Client: How does this 70-residue minibinder sit on its target, a calmodulin-binding protein from an unclassified Streptomyces?

Starting design: PLTLSEIHKLFVADMLMGYSDEEPKENIDSPDFEREILEKAGITQEQWDKVMQNPRLRATQEFWKKIIKQ

Target: MWVSIGTLALTMGQSGQAGAVGDAAYFNMRDITGHNLVIEITRPEVIKEAGDIVRSGEPKVVIGRIIKRAASYNPQWDFHYNPDTISLADAAIEVCDATIPYVEDHLDEVGGPFLPGLYGCPWTGRLTAEVTPR

Consultant: Mainly through two helices. On the binder's first helix, Lys9 forms a salt bridge with target Glu94, while Val12, Leu16 and Met17 cover target loop residues Val95, Gly112, Pro116 and Tyr119. On its fifth, Phe63, Trp64 and Ile67 meet target Ile63, Ala89, Ile93, Cys96 and Tyr119. Binder Asp21 and Gln70 add polar links. All structures and outcomes here are computed, so experiments might disagree.

Client: The first step puts isoleucine in place of Met17 and tryptophan in place of both Asp21 and Phe63. The originals touch target Gly112 and Pro116, Arg65, and Ile63 and Ala89, respectively. Is binding worse?

Consultant: Yes, it is predicted to be far worse, and no reliable pose emerges. Losing Asp21's salt bridge or adding bulky rings could be responsible. The starting design remains the current lead.

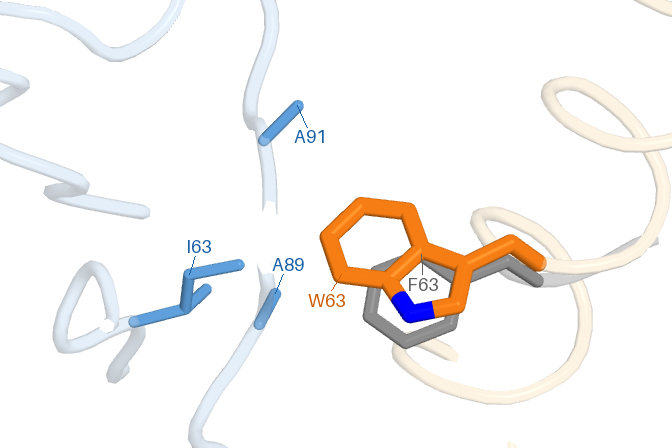
Tryptophan (orange) in place of Phe63 (gray), beside target Ile63, Ala89 and Ala91 (blue). Each close-up shows one of several predicted models, with close polar atoms joined by dashes; the text counts only contacts that most of the models share.

Client: Take glutamine in place of Met17, serine in place of Thr44 and glutamate in place of Gln47. Only Met17 has steady target contacts. Is the complex more or less stable?

Consultant: About equally stable in the model, so the current lead stays. Gln17 still lies against target Pro116, suggesting that a long polar side chain can serve here.

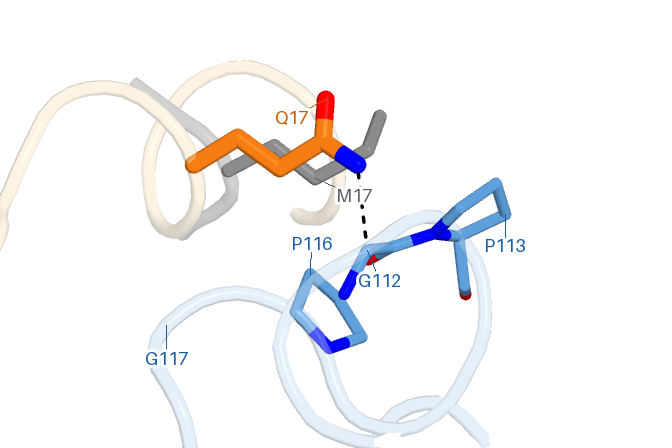
Glutamine in place of Met17, near target Gly112, Pro113 and Pro116.

Client: How does affinity change with leucine in place of Ala13, valine in place of Leu16 and arginine in place of Tyr19? Leu16 rests on target Pro116 and Tyr119; the others only graze the target.

Consultant: Predicted affinity falls sharply, with no dependable placement. Valine is shorter and less suited to helices than leucine, which may contribute.

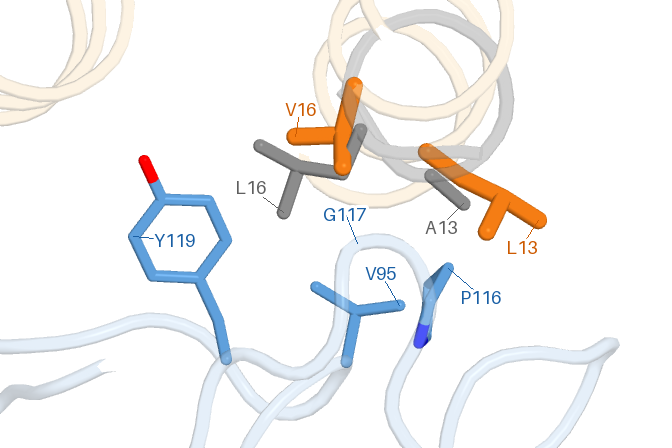
Valine in place of Leu16 and leucine in place of Ala13, near target Val95, Pro116 and Tyr119.

Client: Is binding worse with alanine in place of Leu16, glutamine in place of Met17 and leucine in place of Pro24? The first two share target Pro116; Pro24 has no steady partner.

Consultant: Yes, far worse by prediction, and the pose is uncertain. Since Gln17 is tolerated in an earlier step, losing Leu16's hydrophobic bulk is the likelier cause, though Leu24 could matter.

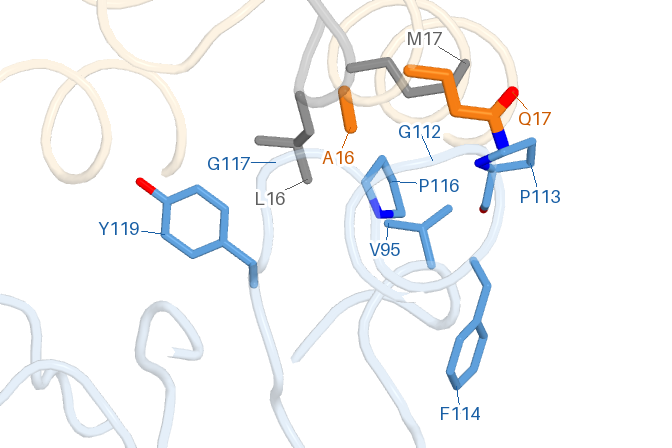
Alanine in place of Leu16 and glutamine in place of Met17, overlaid on the earlier pose near target Gly112, Pro116 and Tyr119.

Client: What happens to stability with leucine in place of Ala13, threonine in place of Ser20 and methionine in place of Gln70? The first two skim the target; terminal Gln70 hydrogen-bonds to target Arg43 and Ser87.

Consultant: The complex is modelled as less stable, without a trustworthy pose. Methionine cannot replace glutamine's hydrogen bonds, one possible cause.

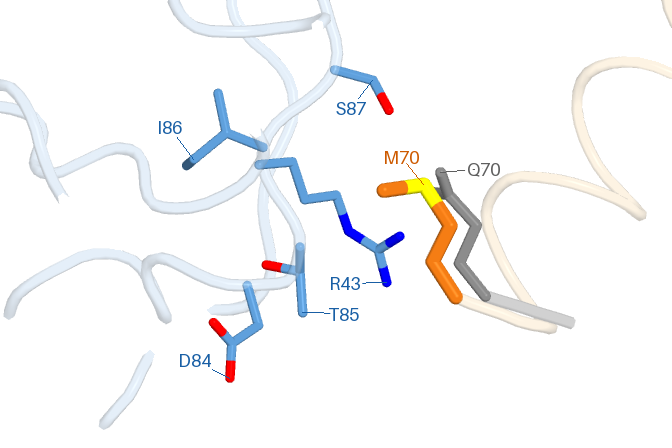
Methionine in place of Gln70, near target Arg43, Thr85 and Ser87.

Client: Describe affinity with arginine in place of Ala13, asparagine in place of Gly18 and leucine in place of Phe63. Ala13 grazes target Val95 and Pro116, Gly18 lacks a partner, and Phe63 covers target strand residues Ile63 and Ala89.

Consultant: Predicted affinity rises greatly, making this the current lead. Arg13 reaches target Pro116, Leu63 meets target Ile93, and Asn18 stays unengaged. Binder Met17, Ile67 and Gln70 gain target Pro113, Ile63 and the Thr85 backbone, respectively. Arginine's reach and leucine's smaller size may improve the fit, but neither is tested alone.

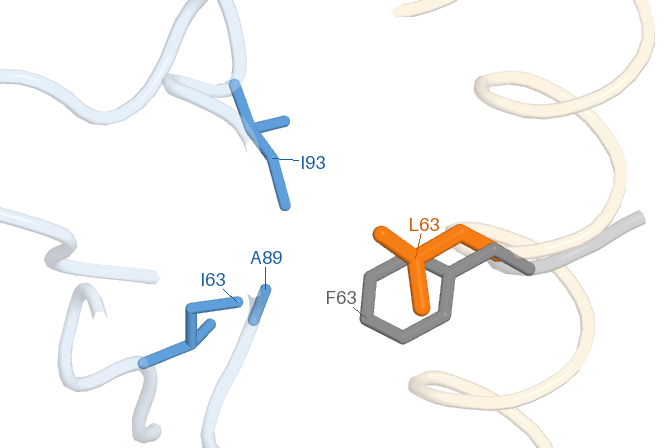
Leucine in place of Phe63, near target Ile63, Ala89 and Ile93.

Client: Is binding worse with glutamine in place of Pro24, off the interface, and leucine in place of Ile67, which touches target Ile63 and Tyr119?

Consultant: No, it is predicted to bind better and becomes the current lead. Leu67 keeps target Ile63, and Gln24 has no steady contact. Binder Thr60 gains target Ile93 and Trp64 gains target Val95, while Lys9's salt bridge and some packing by Val12 and Gln70 go. Leucine's different branching may let the helix settle better.

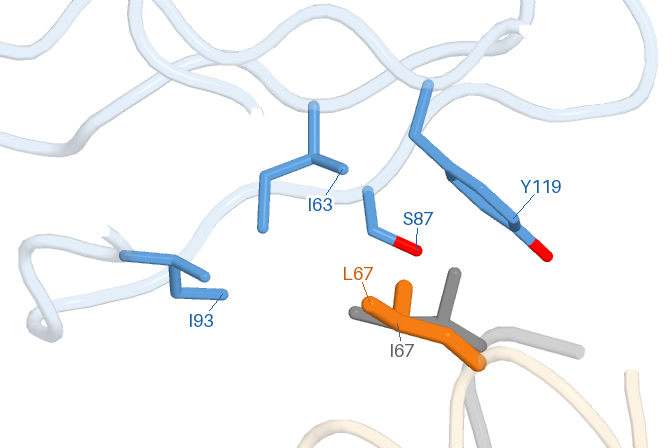
Leucine in place of Ile67, near target Ile63 and Tyr119.

Client: Would alanine in place of Val12 and serine in place of Thr60 make the complex more or less stable? Val12 now just brushes target Val95; Thr60 leans on target Ile93.

Consultant: Less stable, as computed. Ala12 only grazes target Val95, and Ser60 target Ala91 and Ala92. Trimming both probably sacrifices hydrophobic contact.

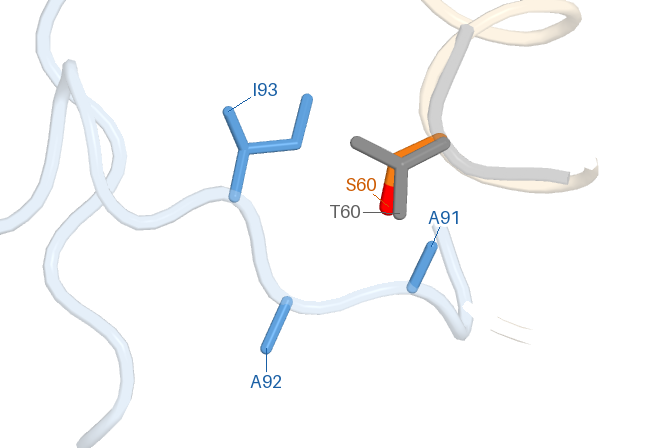
Serine in place of Thr60, near target Ala91, Ala92 and Ile93.

Client: How does affinity respond to alanine in place of Arg13, phenylalanine in place of Leu63 and isoleucine in place of Leu67? These currently touch target Pro113 and Pro116, Ala89 and Ile93, and Ile63, respectively.

Consultant: Predicted affinity falls. Ala13 hardly reaches the target, although Phe63 adds target Ile63 and Ile67 adds target Tyr119. The earlier mutations seem useful as a group, and touching more residues need not mean fitting better.

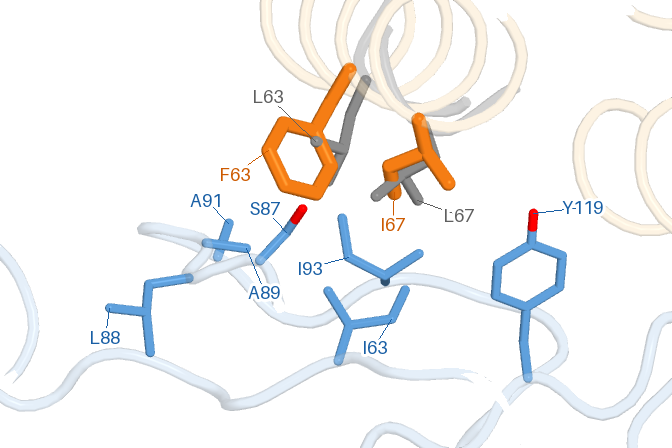
Phenylalanine in place of Leu63 and isoleucine in place of Leu67, near target Ile63, Ile93 and Tyr119.

Client: Is binding worse with tryptophan in place of Arg13, methionine in place of Leu16 and aspartate in place of Leu63? The first two share target Pro116; Leu63 meets target Ala89 and Ile93.

Consultant: Yes, the prediction is far worse, with no settled pose. Burying aspartate's charge against nonpolar residues is probably costly, though the other mutations may contribute.

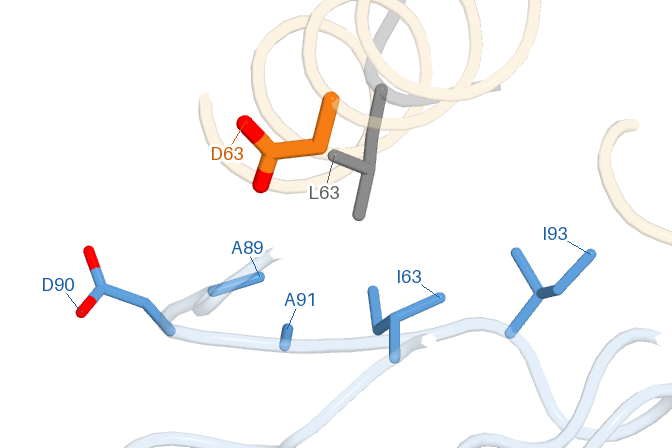
Aspartate in place of Leu63, near target Ala89, Asp90 and Ile93.

Client: How stable is the complex with lysine in place of both Leu67, which contacts target Ile63, and Ile68, which skims target Tyr119?

Consultant: Much less stable in the model, and its arrangement is unclear. Charged side chains likely suit this hydrophobic patch poorly.

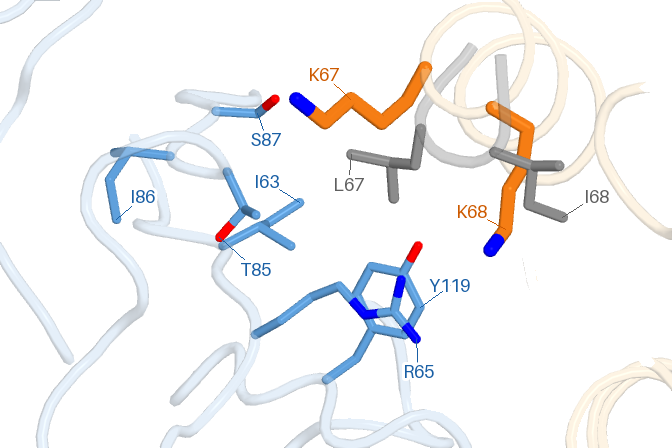
Lysine in place of Leu67 and Ile68, overlaid on the earlier pose near target Ile63, Arg65 and Tyr119.

Client: Describe affinity with proline in place of Leu16 and glutamine in place of both Asp21 and Ile68. Leu16 covers target Pro116 and Tyr119, Asp21 pairs with target Arg65, and Ile68 is marginal.

Consultant: Predicted affinity falls steeply, leaving no reliable pose. Proline tends to break helices, and neutral glutamine cannot form a salt bridge; either could explain it.

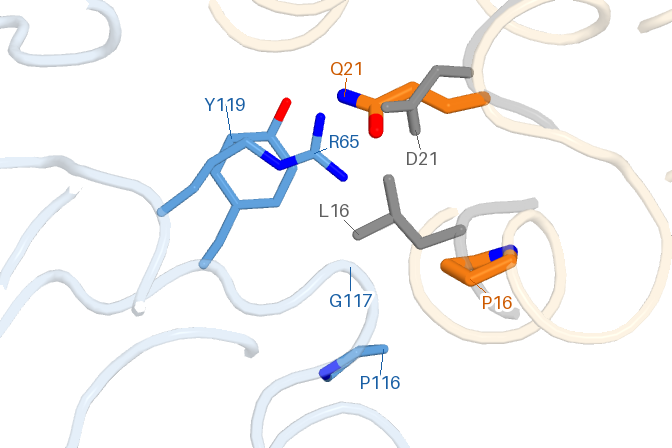
Proline in place of Leu16 and glutamine in place of Asp21, overlaid on the earlier pose near target Arg65, Pro116 and Tyr119.

Client: Is binding worse with serine in place of Thr60, which touches target Ile93, and tyrosine in place of Gln61, which has no steady partner?

Consultant: No, predicted binding is about the same, and the current lead stays. Ser60 only brushes target Ile93 and Glu94, and Tyr61 remains unengaged. Binder Ser5 and Arg56 gain polar links to target Glu94, and Val12 regains target Val95, perhaps compensating.

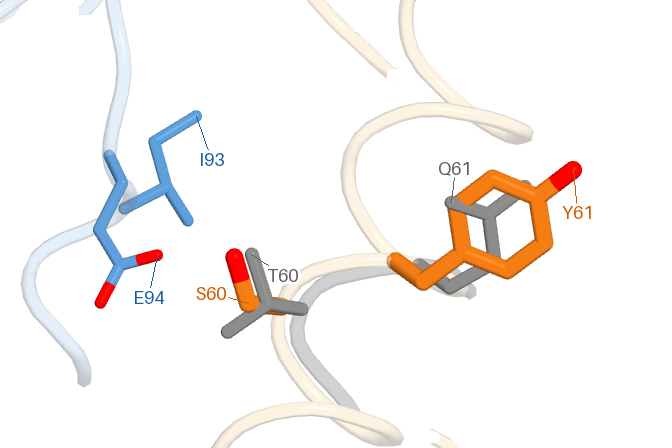
Serine in place of Thr60 and tyrosine in place of Gln61, with target Ile93 and Glu94.

Client: What about stability with methionine in place of Leu16, glutamate in place of Arg56 and isoleucine in place of Leu67? Leu16 meets target Pro116 and Tyr119, Leu67 meets target Ile63, and Arg56 has no lasting contact.

Consultant: The complex is expected to be less stable. Met16 adds target Gly117, Ile67 adds target Tyr119, and Glu56 finds no partner, so the contacts don't explain the loss.

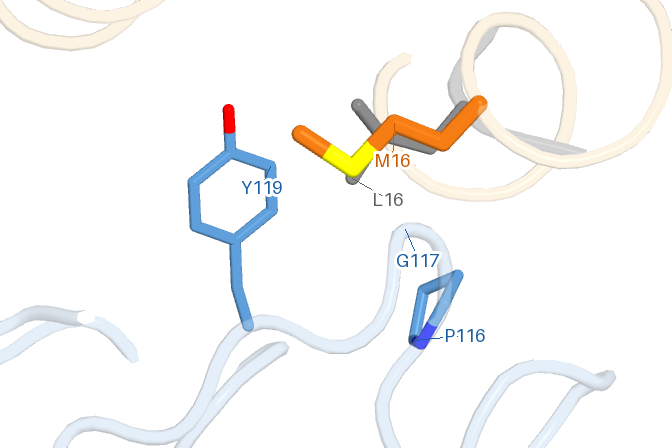
Methionine in place of Leu16, near target Pro116, Gly117 and Tyr119.

Client: How does affinity change with tyrosine in place of Asp14, glutamate in place of Pro55 and serine in place of Thr60? Only Thr60 steadily touches the target, at Ile93.

Consultant: Predicted affinity rises, and this becomes the current lead. Tyr14 and Glu55 make no steady contact, and Ser60 skims target Ile93 and Glu94. Target Val95 gains binder Val12 and loses Trp64. That hardly explains the gain; replacing proline might steady the fifth helix.

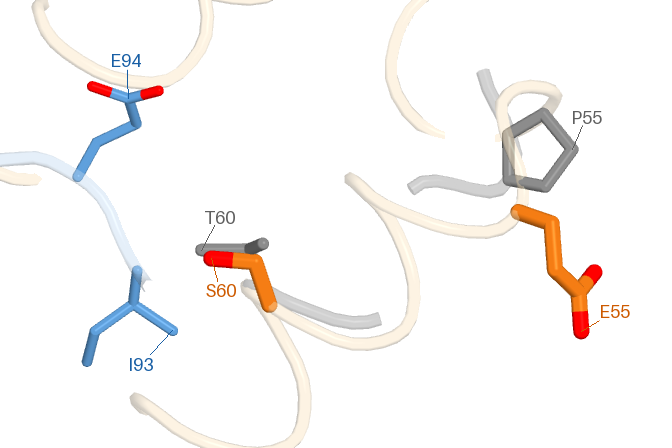
Serine in place of Thr60 and glutamate in place of Pro55, with target Ile93 and Glu94.

Client: Is binding worse with methionine in place of Val12, valine in place of Leu16 and serine in place of Leu63? They cover target Val95, Pro116 and Tyr119, and Ile93, respectively.

Consultant: Yes, far worse by prediction. Met12 keeps target Val95, but Val16 loses target Tyr119 and Ser63 loses target Ile93. New hydrogen bonds from binder Asp21 and Ser60 apparently cannot replace that packing.

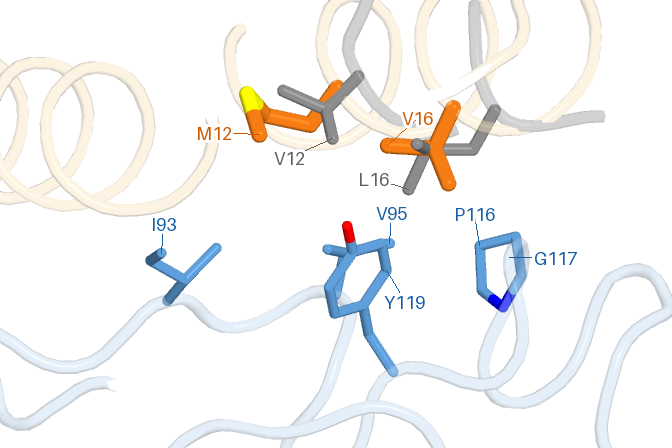
Valine in place of Leu16 and methionine in place of Val12, near target Val95, Pro116 and Tyr119.

Client: Is the complex more or less stable with alanine in place of both Leu10, off the interface, and Val12, against target Val95?

Consultant: Less stable, as modelled. Ala12 still meets target Val95 and Ala10 has no partner, while binder Trp64 trades target Cys96 for Val95. Both steps containing Ala12 lose ground, suggesting valine's bulk helps, though Leu10 may support the fold.

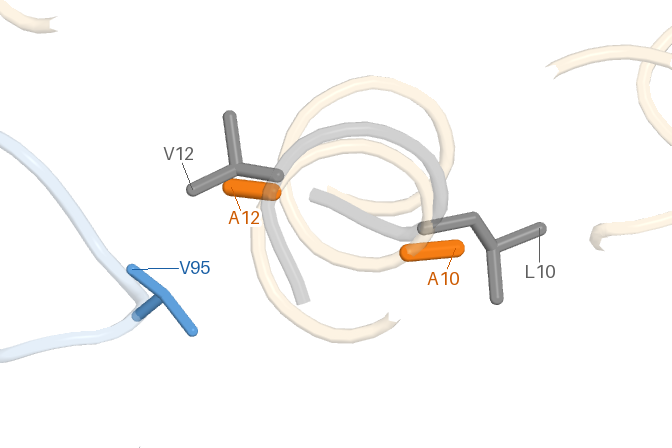
Alanine in place of Val12 and Leu10, with target Val95.

Client: Which design is best overall?

Consultant: The current lead, predicted to bind far better than the start, with a confidently modelled interface. It carries Arg13, Tyr14, Asn18, Gln24, Glu55, Ser60, Leu63 and Leu67.

Final design: PLTLSEIHKLFVRYMLMNYSDEEQKENIDSPDFEREILEKAGITQEQWDKVMQNERLRASQELWKKLIKQ

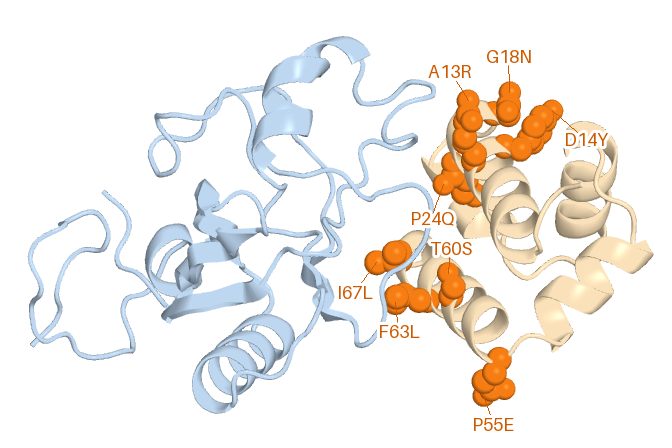
The final complex, with the target pale blue, the binder pale orange and side chains that differ from the start as orange spheres.

Client: What does this target want from a binder?

Consultant: The predictions favor hydrophobic packing bordered by polar links. On the binder's first helix, that means Val12 against target Val95, Leu16 against target Pro116 and Tyr119, and long side chains such as Arg13 and Met17 near the target's loop prolines. On the fifth, they favor Leu63 and Leu67 against target Ile93 and Ile63. Binder Trp64 spans target Ile93, Cys96 and Tyr119, and Lys9 lies on target Glu94 and Val95, though neither is ever varied.

They also favor keeping acidic Asp21 opposite target Arg65, and Gln70's amide by target Arg43 and Ser87. They argue against replacing Leu16, shrinking Val12, or putting polar or charged residues at binder positions 63 and 67. Because every step combines mutations, each preference remains an inference.